Minibinder variants against a Bacteroidaceae DUF4248 protein

An arginine projecting from a target helix, within reach of both binder helices, marked the centre of this binding site. The target was a DUF4248 domain-containing protein from Bacteroidaceae, possibly a single domain of it, and the binder was a 94-residue minibinder. Every structure here, and every gain, loss or lack of change, was estimated by computation rather than measured.

Target sequence: MAVGSLSSSIKLTLNKKPFMNKTETALLYFPDSTPKVAVRHLMRWIARCAPLLHALEATGYHPCQKSFTCRQLQLVYLHLGEP

Starting binder: SRRRAEYERKAQAIRQRVNKKESAVDDPGEKRADKAYNRFYVAKQAAKGGSPRLKRIAAAKWNRWQEVALQVNQQMDRLARQRQRELIALALAN

Modelled complex:
């Protein structure tokens, strides 16, 4: 696929979509959990990482969102590590 | 092969059983976390005027929300370790 070099730069991955579903993101971090559990697990990781939560809030992030914008996803990867 | 099919069946049974335990922790944990977050959110809005007293209340609600999230994550981490241990034991027995 055209995104075969995603690992080299996260900014290059989102030319088709301005955001990524939280469920998709969570399953990258917790692939053995069900989708619902994975999302809640990720949200608790974010809640426990104050620098990340503050950075997300600065972008207008709200915990009830179903998706991350490209910028928000970059912040998640930066603070939690790439999955 | 019959041996590989049986291994996969046992592995899937382990995953399904632990996933069921995860849901049993996660559902009530999310309700507690939502309640704690809402209390924090209300307190944070009330403190926007700059009152030191209201800011201290919001900080206390933040800490409670953090504690709830930690408690749930600790339970979930324990279940993840159980799943991994059981899958490793199955693989070694095979």
């Amino acid at each position: 696929m055209a995104v075969g070099s995603l690992s080299s730069s996260i900014k290059l991955t989102l030319n088709k979509k301005p955001f990524m579903n939280k469920t998709e993101t969570a399953l990258l971090y917790f692939p053995d959990s069900t989708p619902k559990v994975a999302v809640r697990h990720l949200m608790r990781w974010i809640a426990r990482c104050a620098p990340l939560l503050h950075a997300l809030e600065a972008t207008g992030y709200h915990p009830c969102q179903k998706s991350f914008t490209c910028r928000q996803l970059q912040l998640v990867y930066l603070h939690l590590g790439e999955p | 092969s019959r041996r590989r099919a049986e291994y996969e069946r046992k592995a899937q049974a382990i995953r399904q059983r632990v996933n069921k335990k995860e849901s049993a922790v996660d559902d009530p944990g999310e309700k507690r976390a939502d309640k704690a977050y809402n209390r924090f959110y209300v307190a944070k809005q009330a403190a926007k005027g700059g009152s030191p007293r209201l800011k201290r209340i919001a900080a206390a609600k933040w800490n409670r929300w953090q504690e709830v999230a930690l408690q749930v994550n600790q339970q979930m981490d324990r279940l993840a370790r159980q799943r991994q241990r059981e899958l490793i034991a199955l693989a070694l027995a095979n």

That arginine, R44, formed a basic ridge with target K36, R40 and R48. The binder's first helix met the ridge with acidic side chains, while its second lay against target R44, A47, R48 and L53. Each mutant was made from the running best, initially the starting binder.

The first mutant combined N19Y, K44H and N73E. Binder N19 had rested on target T34, binder K44 had paired with target E57, and binder N73 had touched target R44. Predicted binding was weaker, and the mutations were dropped. The complex could not be modelled reliably, so the lost salt bridge was only one possible cause.

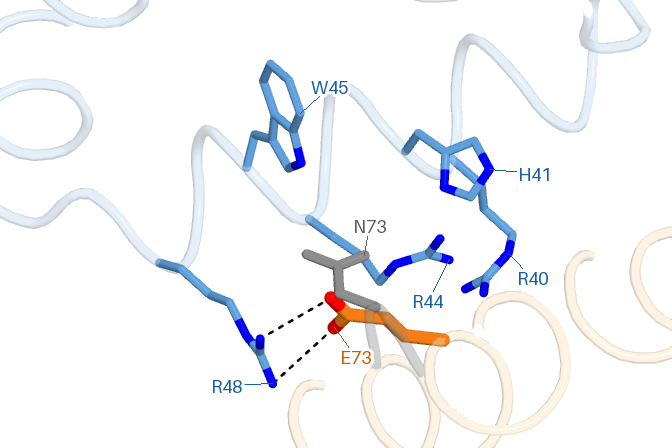
N73E near target H41, R44 and W45, with the old side chain in gray, the new one in orange and target residues in blue. These views use one predicted model apiece and draw its polar contacts as dashes; the text follows the consensus of the predictions, so the two can differ.

D26Q and N73S came next. Binder D26 had lain against target V37 and formed salt bridges with target R40 and R44, and binder N73 also met that last arginine. The pair was expected to reduce affinity and was set aside. No dependable pose emerged, but a neutral glutamine would plausibly hold the arginines less well than aspartate.

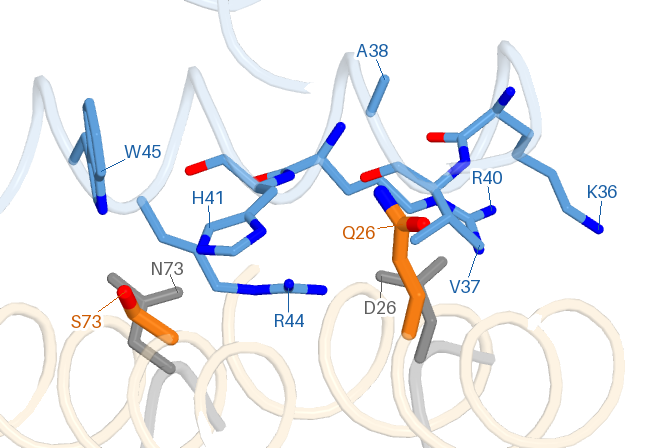
D26Q and N73S laid onto the earlier pose, near target V37, R40 and R44.

W65Y changed a second-helix tryptophan that had packed against target A47 and L53. Predicted affinity increased, making this the running best. The tyrosine kept only the contact with target A47, while binder N19 gained a hydrogen bond to the backbone of target D32. The smaller ring may have let the helices settle more favorably.

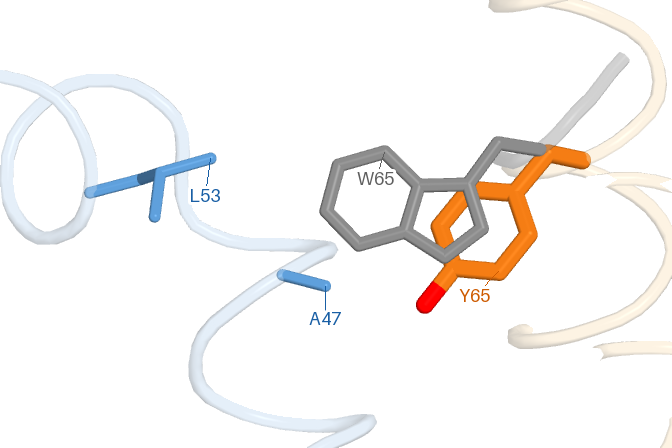
W65Y beside target A47 and L53.

R15H and Q66L were tried together. In the running best, binder R15 had a salt bridge with target D32, while binder Q66 hydrogen-bonded to target R48 and the backbone of target A47. The modelled interaction got stronger, and both were carried forward. Binder H15 simply touched target D32, and binder L66 packed against target A47 and R48, with a backbone hydrogen bond to the latter. Other polar links to target D32 and H41 disappeared. Leucine probably suited the alanine and the arginine's hydrocarbon stem, though its effect was not isolated.

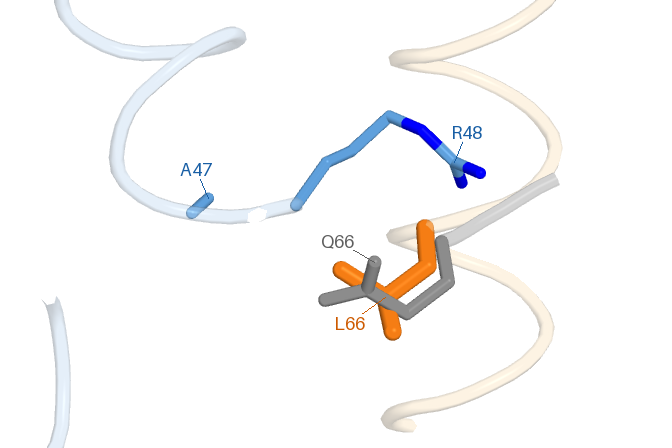
Q66L beside target A47 and R48.

Another mutant carried N19K, D26Q and N73Y. Binder N19 had touched target T34, binder D26 had bridged target R40 and R44, and binder N73 had hydrogen-bonded to target R44. The set was predicted to be very harmful and was discarded. With no trustworthy pose, the lost acid and the bulky tyrosine were both possible explanations.

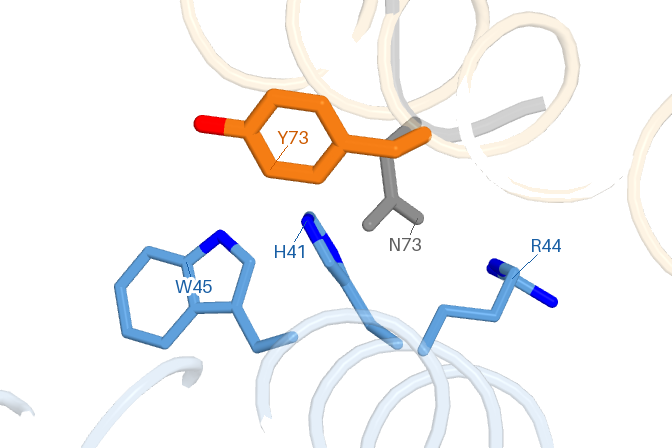
N73Y superimposed on the earlier pose, near target H41, R44 and W45.

D27E, Y65K and A69Y altered both helices. The aspartate had paired with target K36 and R40, the tyrosine had covered target A47, and the alanine had sat against target R44 and R48. Predicted affinity decreased sharply, so none was kept. The binder's placement was uncertain. A ring replacing alanine may have crowded the arginines, and the lysine may have repelled them.

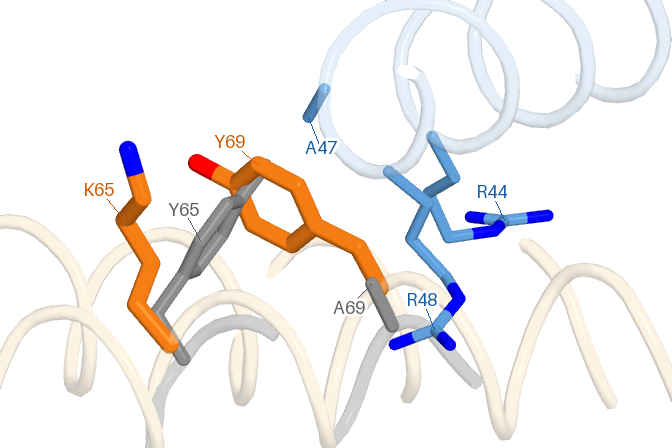
A69Y and Y65K laid onto the earlier pose, with target R44, A47 and R48.

H15R and L66R put arginines where histidine had touched target D32 and leucine had covered target A47 and R48. Predicted binding was much weaker, and the running best stood. Binder R15 regained its salt bridge, but binder R66 made only a hydrogen bond to the backbone of target A47. Binder A69 also lost target R48, and binder M76 lost target V37. The likeliest cost was exchanging nonpolar packing for a positive charge beside target R48.

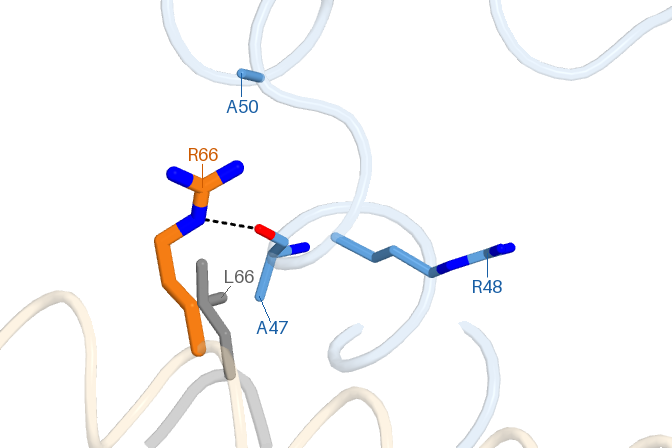
L66R with target A47, R48 and A50.

H15R was then combined with E30Q and M76L. Binder H15 had touched target D32, binder E30 had lain on target R40 and paired with target R44, and binder M76 had contacted target V37 and H41. The modelled interaction got far stronger, and this became the running best. The arginine restored the salt bridge to target D32, the glutamine hydrogen-bonded to target R44, and the leucine kept methionine's partners. Binder N73 and D77 gained hydrogen bonds to target H41, the former to its backbone. The less flexible leucine may have seated the second helix better, but no single mutation could be credited.

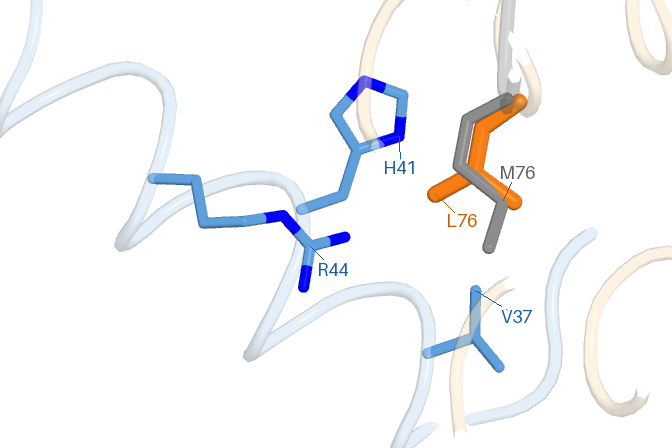
M76L with target V37, H41 and R44.

Q30R and N73R replaced amides that had both hydrogen-bonded to target R44, with the asparagine also holding target H41. They were expected to reduce affinity greatly and were not retained. No reliable arrangement was found, plausibly because the new positive charges faced an already basic ridge.

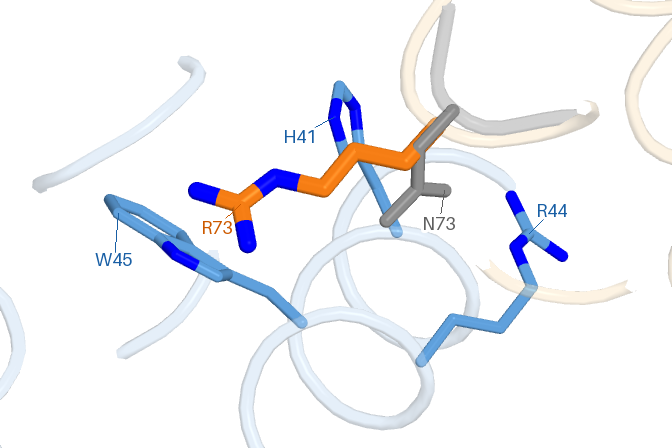
N73R overlaid on the earlier pose, beside target H41, R44 and W45.

L66Y and A69E changed neighbors on the second helix. Both had packed against target R48, the leucine also meeting target A47 and the alanine target R44. A large decrease in predicted affinity ruled the pair out. The new contacts could not be assigned. Although glutamate complemented the local charge, either larger side chain may have lacked room.

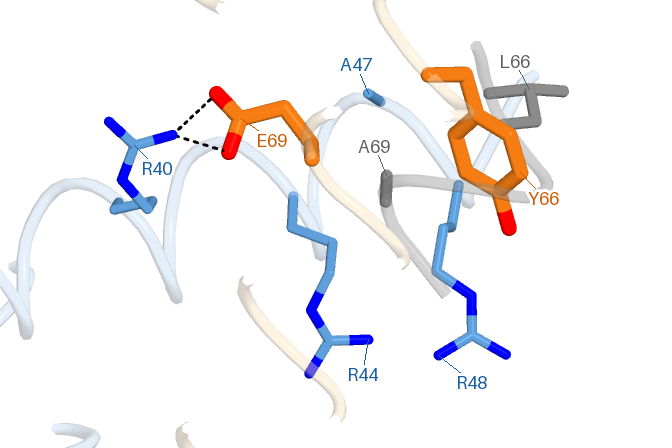
L66Y and A69E near target R44, A47 and R48.

Q30D changed only the glutamine that had rested on target R40 and hydrogen-bonded to target R44. It was predicted to be harmless but offered no clear gain, so glutamine stayed. The aspartate formed salt bridges with both arginines. Their benefit may have been offset by the cost of stripping water from the charged groups.

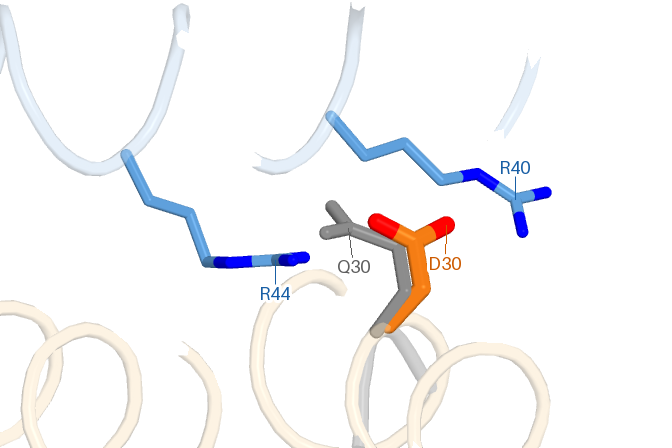
Q30D beside target R40 and R44.

E22K, D26G and A69I followed. The glutamate had hydrogen-bonded to target S33 and touched target V37, the aspartate had bridged target R40 and R44, and the alanine had met target R44 and R48. Predicted binding was far weaker, and the mutant was dropped. It had no well-defined pose. Charge reversal, a helix-loosening glycine and added bulk could each have contributed.

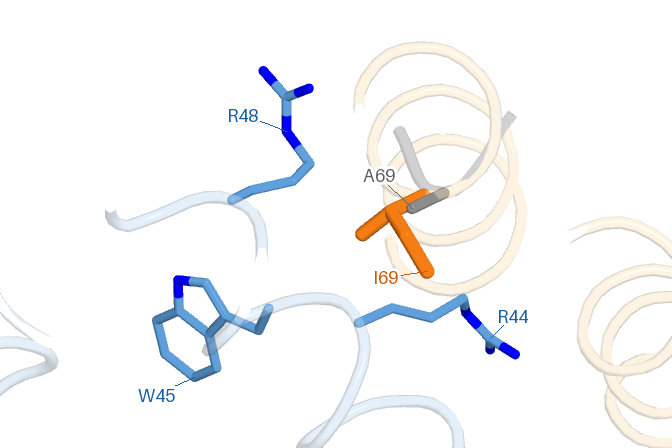
A69I laid onto the earlier pose, with target R44, W45 and R48.

S23D and D26M shifted an acid one turn along the first helix. Binder S23 had only grazed target V37, whereas binder D26 had engaged target V37, R40 and R44. The modelled interaction got much weaker, and neither was kept. The geometry was unresolved, but the result suggested that a nearby acid could not stand in for binder D26.

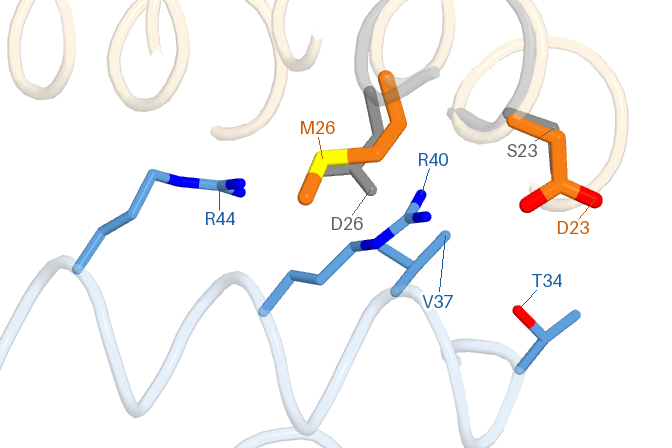
D26M and S23D superimposed on the earlier pose, near target V37, R40 and R44.

E22Y and L76V changed residues that had shared target V37, the glutamate also bonding to target S33 and the leucine touching target H41. Together they were predicted to be very harmful and were rejected. No credible complex showed why. Tyrosine may have fitted poorly, while valine has less reach than leucine and is less suited to helices.

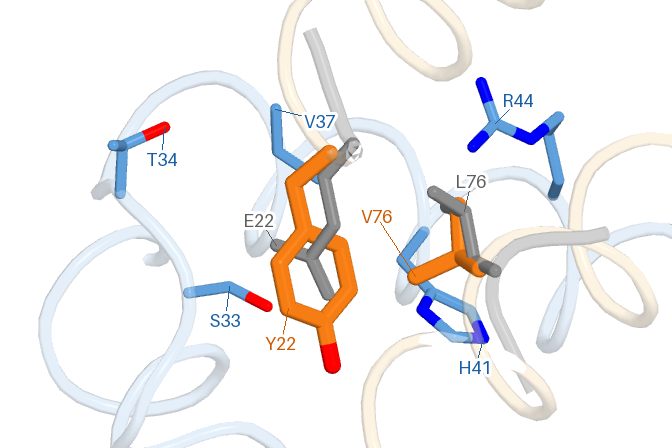
L76V and E22Y overlaid on the earlier pose, with target S33, V37 and H41.

In E22T with A69L, the outgoing glutamate had contacted target S33 and V37, and the alanine target R44 and R48. Predicted affinity decreased steeply, leaving the running best unchanged. The binder could not be placed with confidence. Threonine may have fallen short of target S33, or leucine may have overfilled the alanine's space.

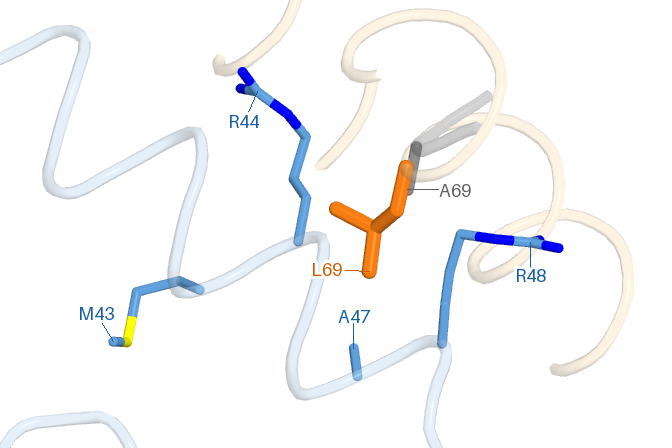
A69L laid onto the earlier pose, near target R44, A47 and R48.

L70P replaced a leucine that had leaned on target R48. This mutation alone was expected to reduce affinity severely, and leucine stayed. No reliable contacts could be read. Proline lacks the backbone hydrogen needed within a helix, so it probably distorted the second helix as well as removing the leucine's packing.

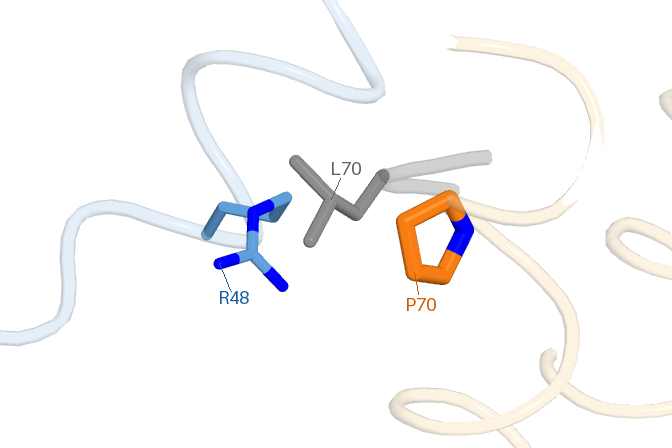
L70P superimposed on the earlier pose, beside target R48.

V72I lengthened a side chain that had rested against target R44. Predicted binding was about the same, and valine was retained. Isoleucine met the same arginine, while binder Y65 lost touch with target A47. The position apparently had room for another carbon but gained nothing from it.

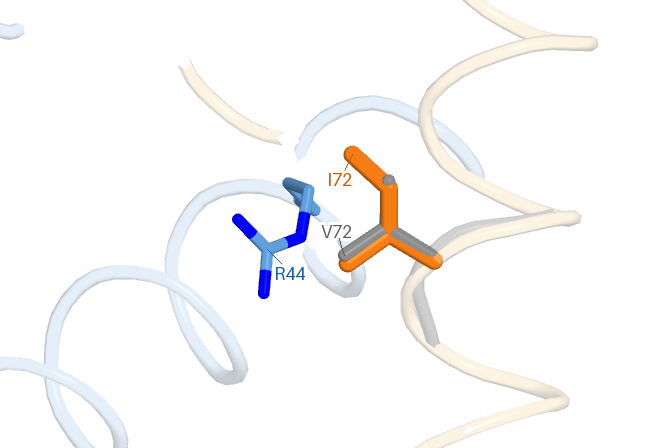
V72I beside target R44.

D26E, L66I and N73Y were made together. The aspartate had paired with target R40 and R44, the leucine had covered target A47 and R48, and the asparagine had hydrogen-bonded to target H41 and R44. The modelled interaction got far weaker, and the set was discarded. The pose was too uncertain to interpret. Tyrosine may have disrupted the asparagine's bonds, though the conservative changes could also have spoiled the fit.

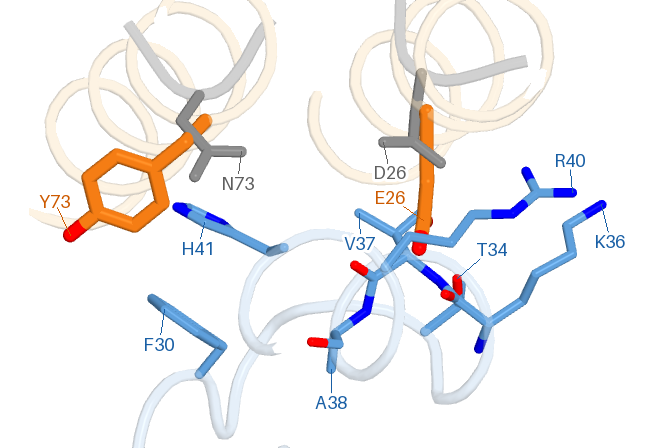
N73Y and D26E laid onto the earlier pose, near target V37, R40 and H41.

The best design overall came from the H15R, E30Q and M76L mutant, and its predicted binding was far stronger than the starting binder's. It differed from the start by E30Q, W65Y, Q66L and M76L, position 15 having returned to arginine.

Final binder: SRRRAEYERKAQAIRQRVNKKESAVDDPGQKRADKAYNRFYVAKQAAKGGSPRLKRIAAAKWNRYLEVALQVNQQLDRLARQRQRELIALALAN

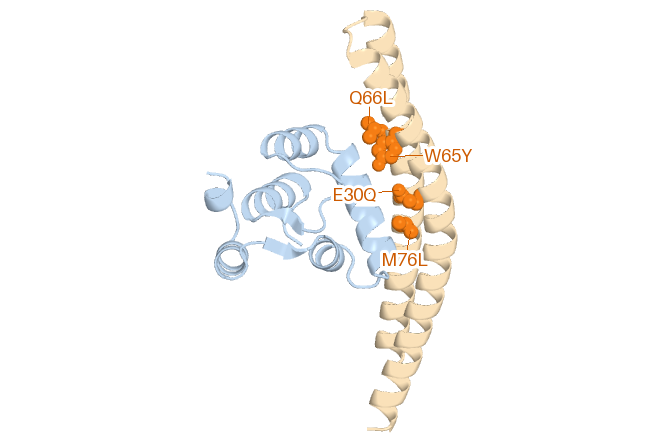
The whole final complex, with the target in pale blue, the binder in pale orange and side chains that differ from the start as orange spheres.

Against this target, the predictions favored a first helix that met the basic ridge with acids: binder D26 at target R40 and R44, and binder D27 at target K36 and R40. Binder position 30 accepted glutamine or aspartate about equally. At the adjoining loop, binder E22 bonded to target S33 and binder R15 paired with target D32.

On the second helix, the predictions favored tyrosine over tryptophan at 65, leucines at 66 and 70 against target R48, a small alanine at 69, and valine or isoleucine at 72. Binder L76 covered target V37 and H41, and binder N73 linked target H41 and R44 through hydrogen bonds. The predictions argued against positive charge facing the ridge, proline within the helix, bulk at binder position 69, and replacing binder E22, D26 or N73. Of those warnings, only the one about proline rested on a mutation tested alone.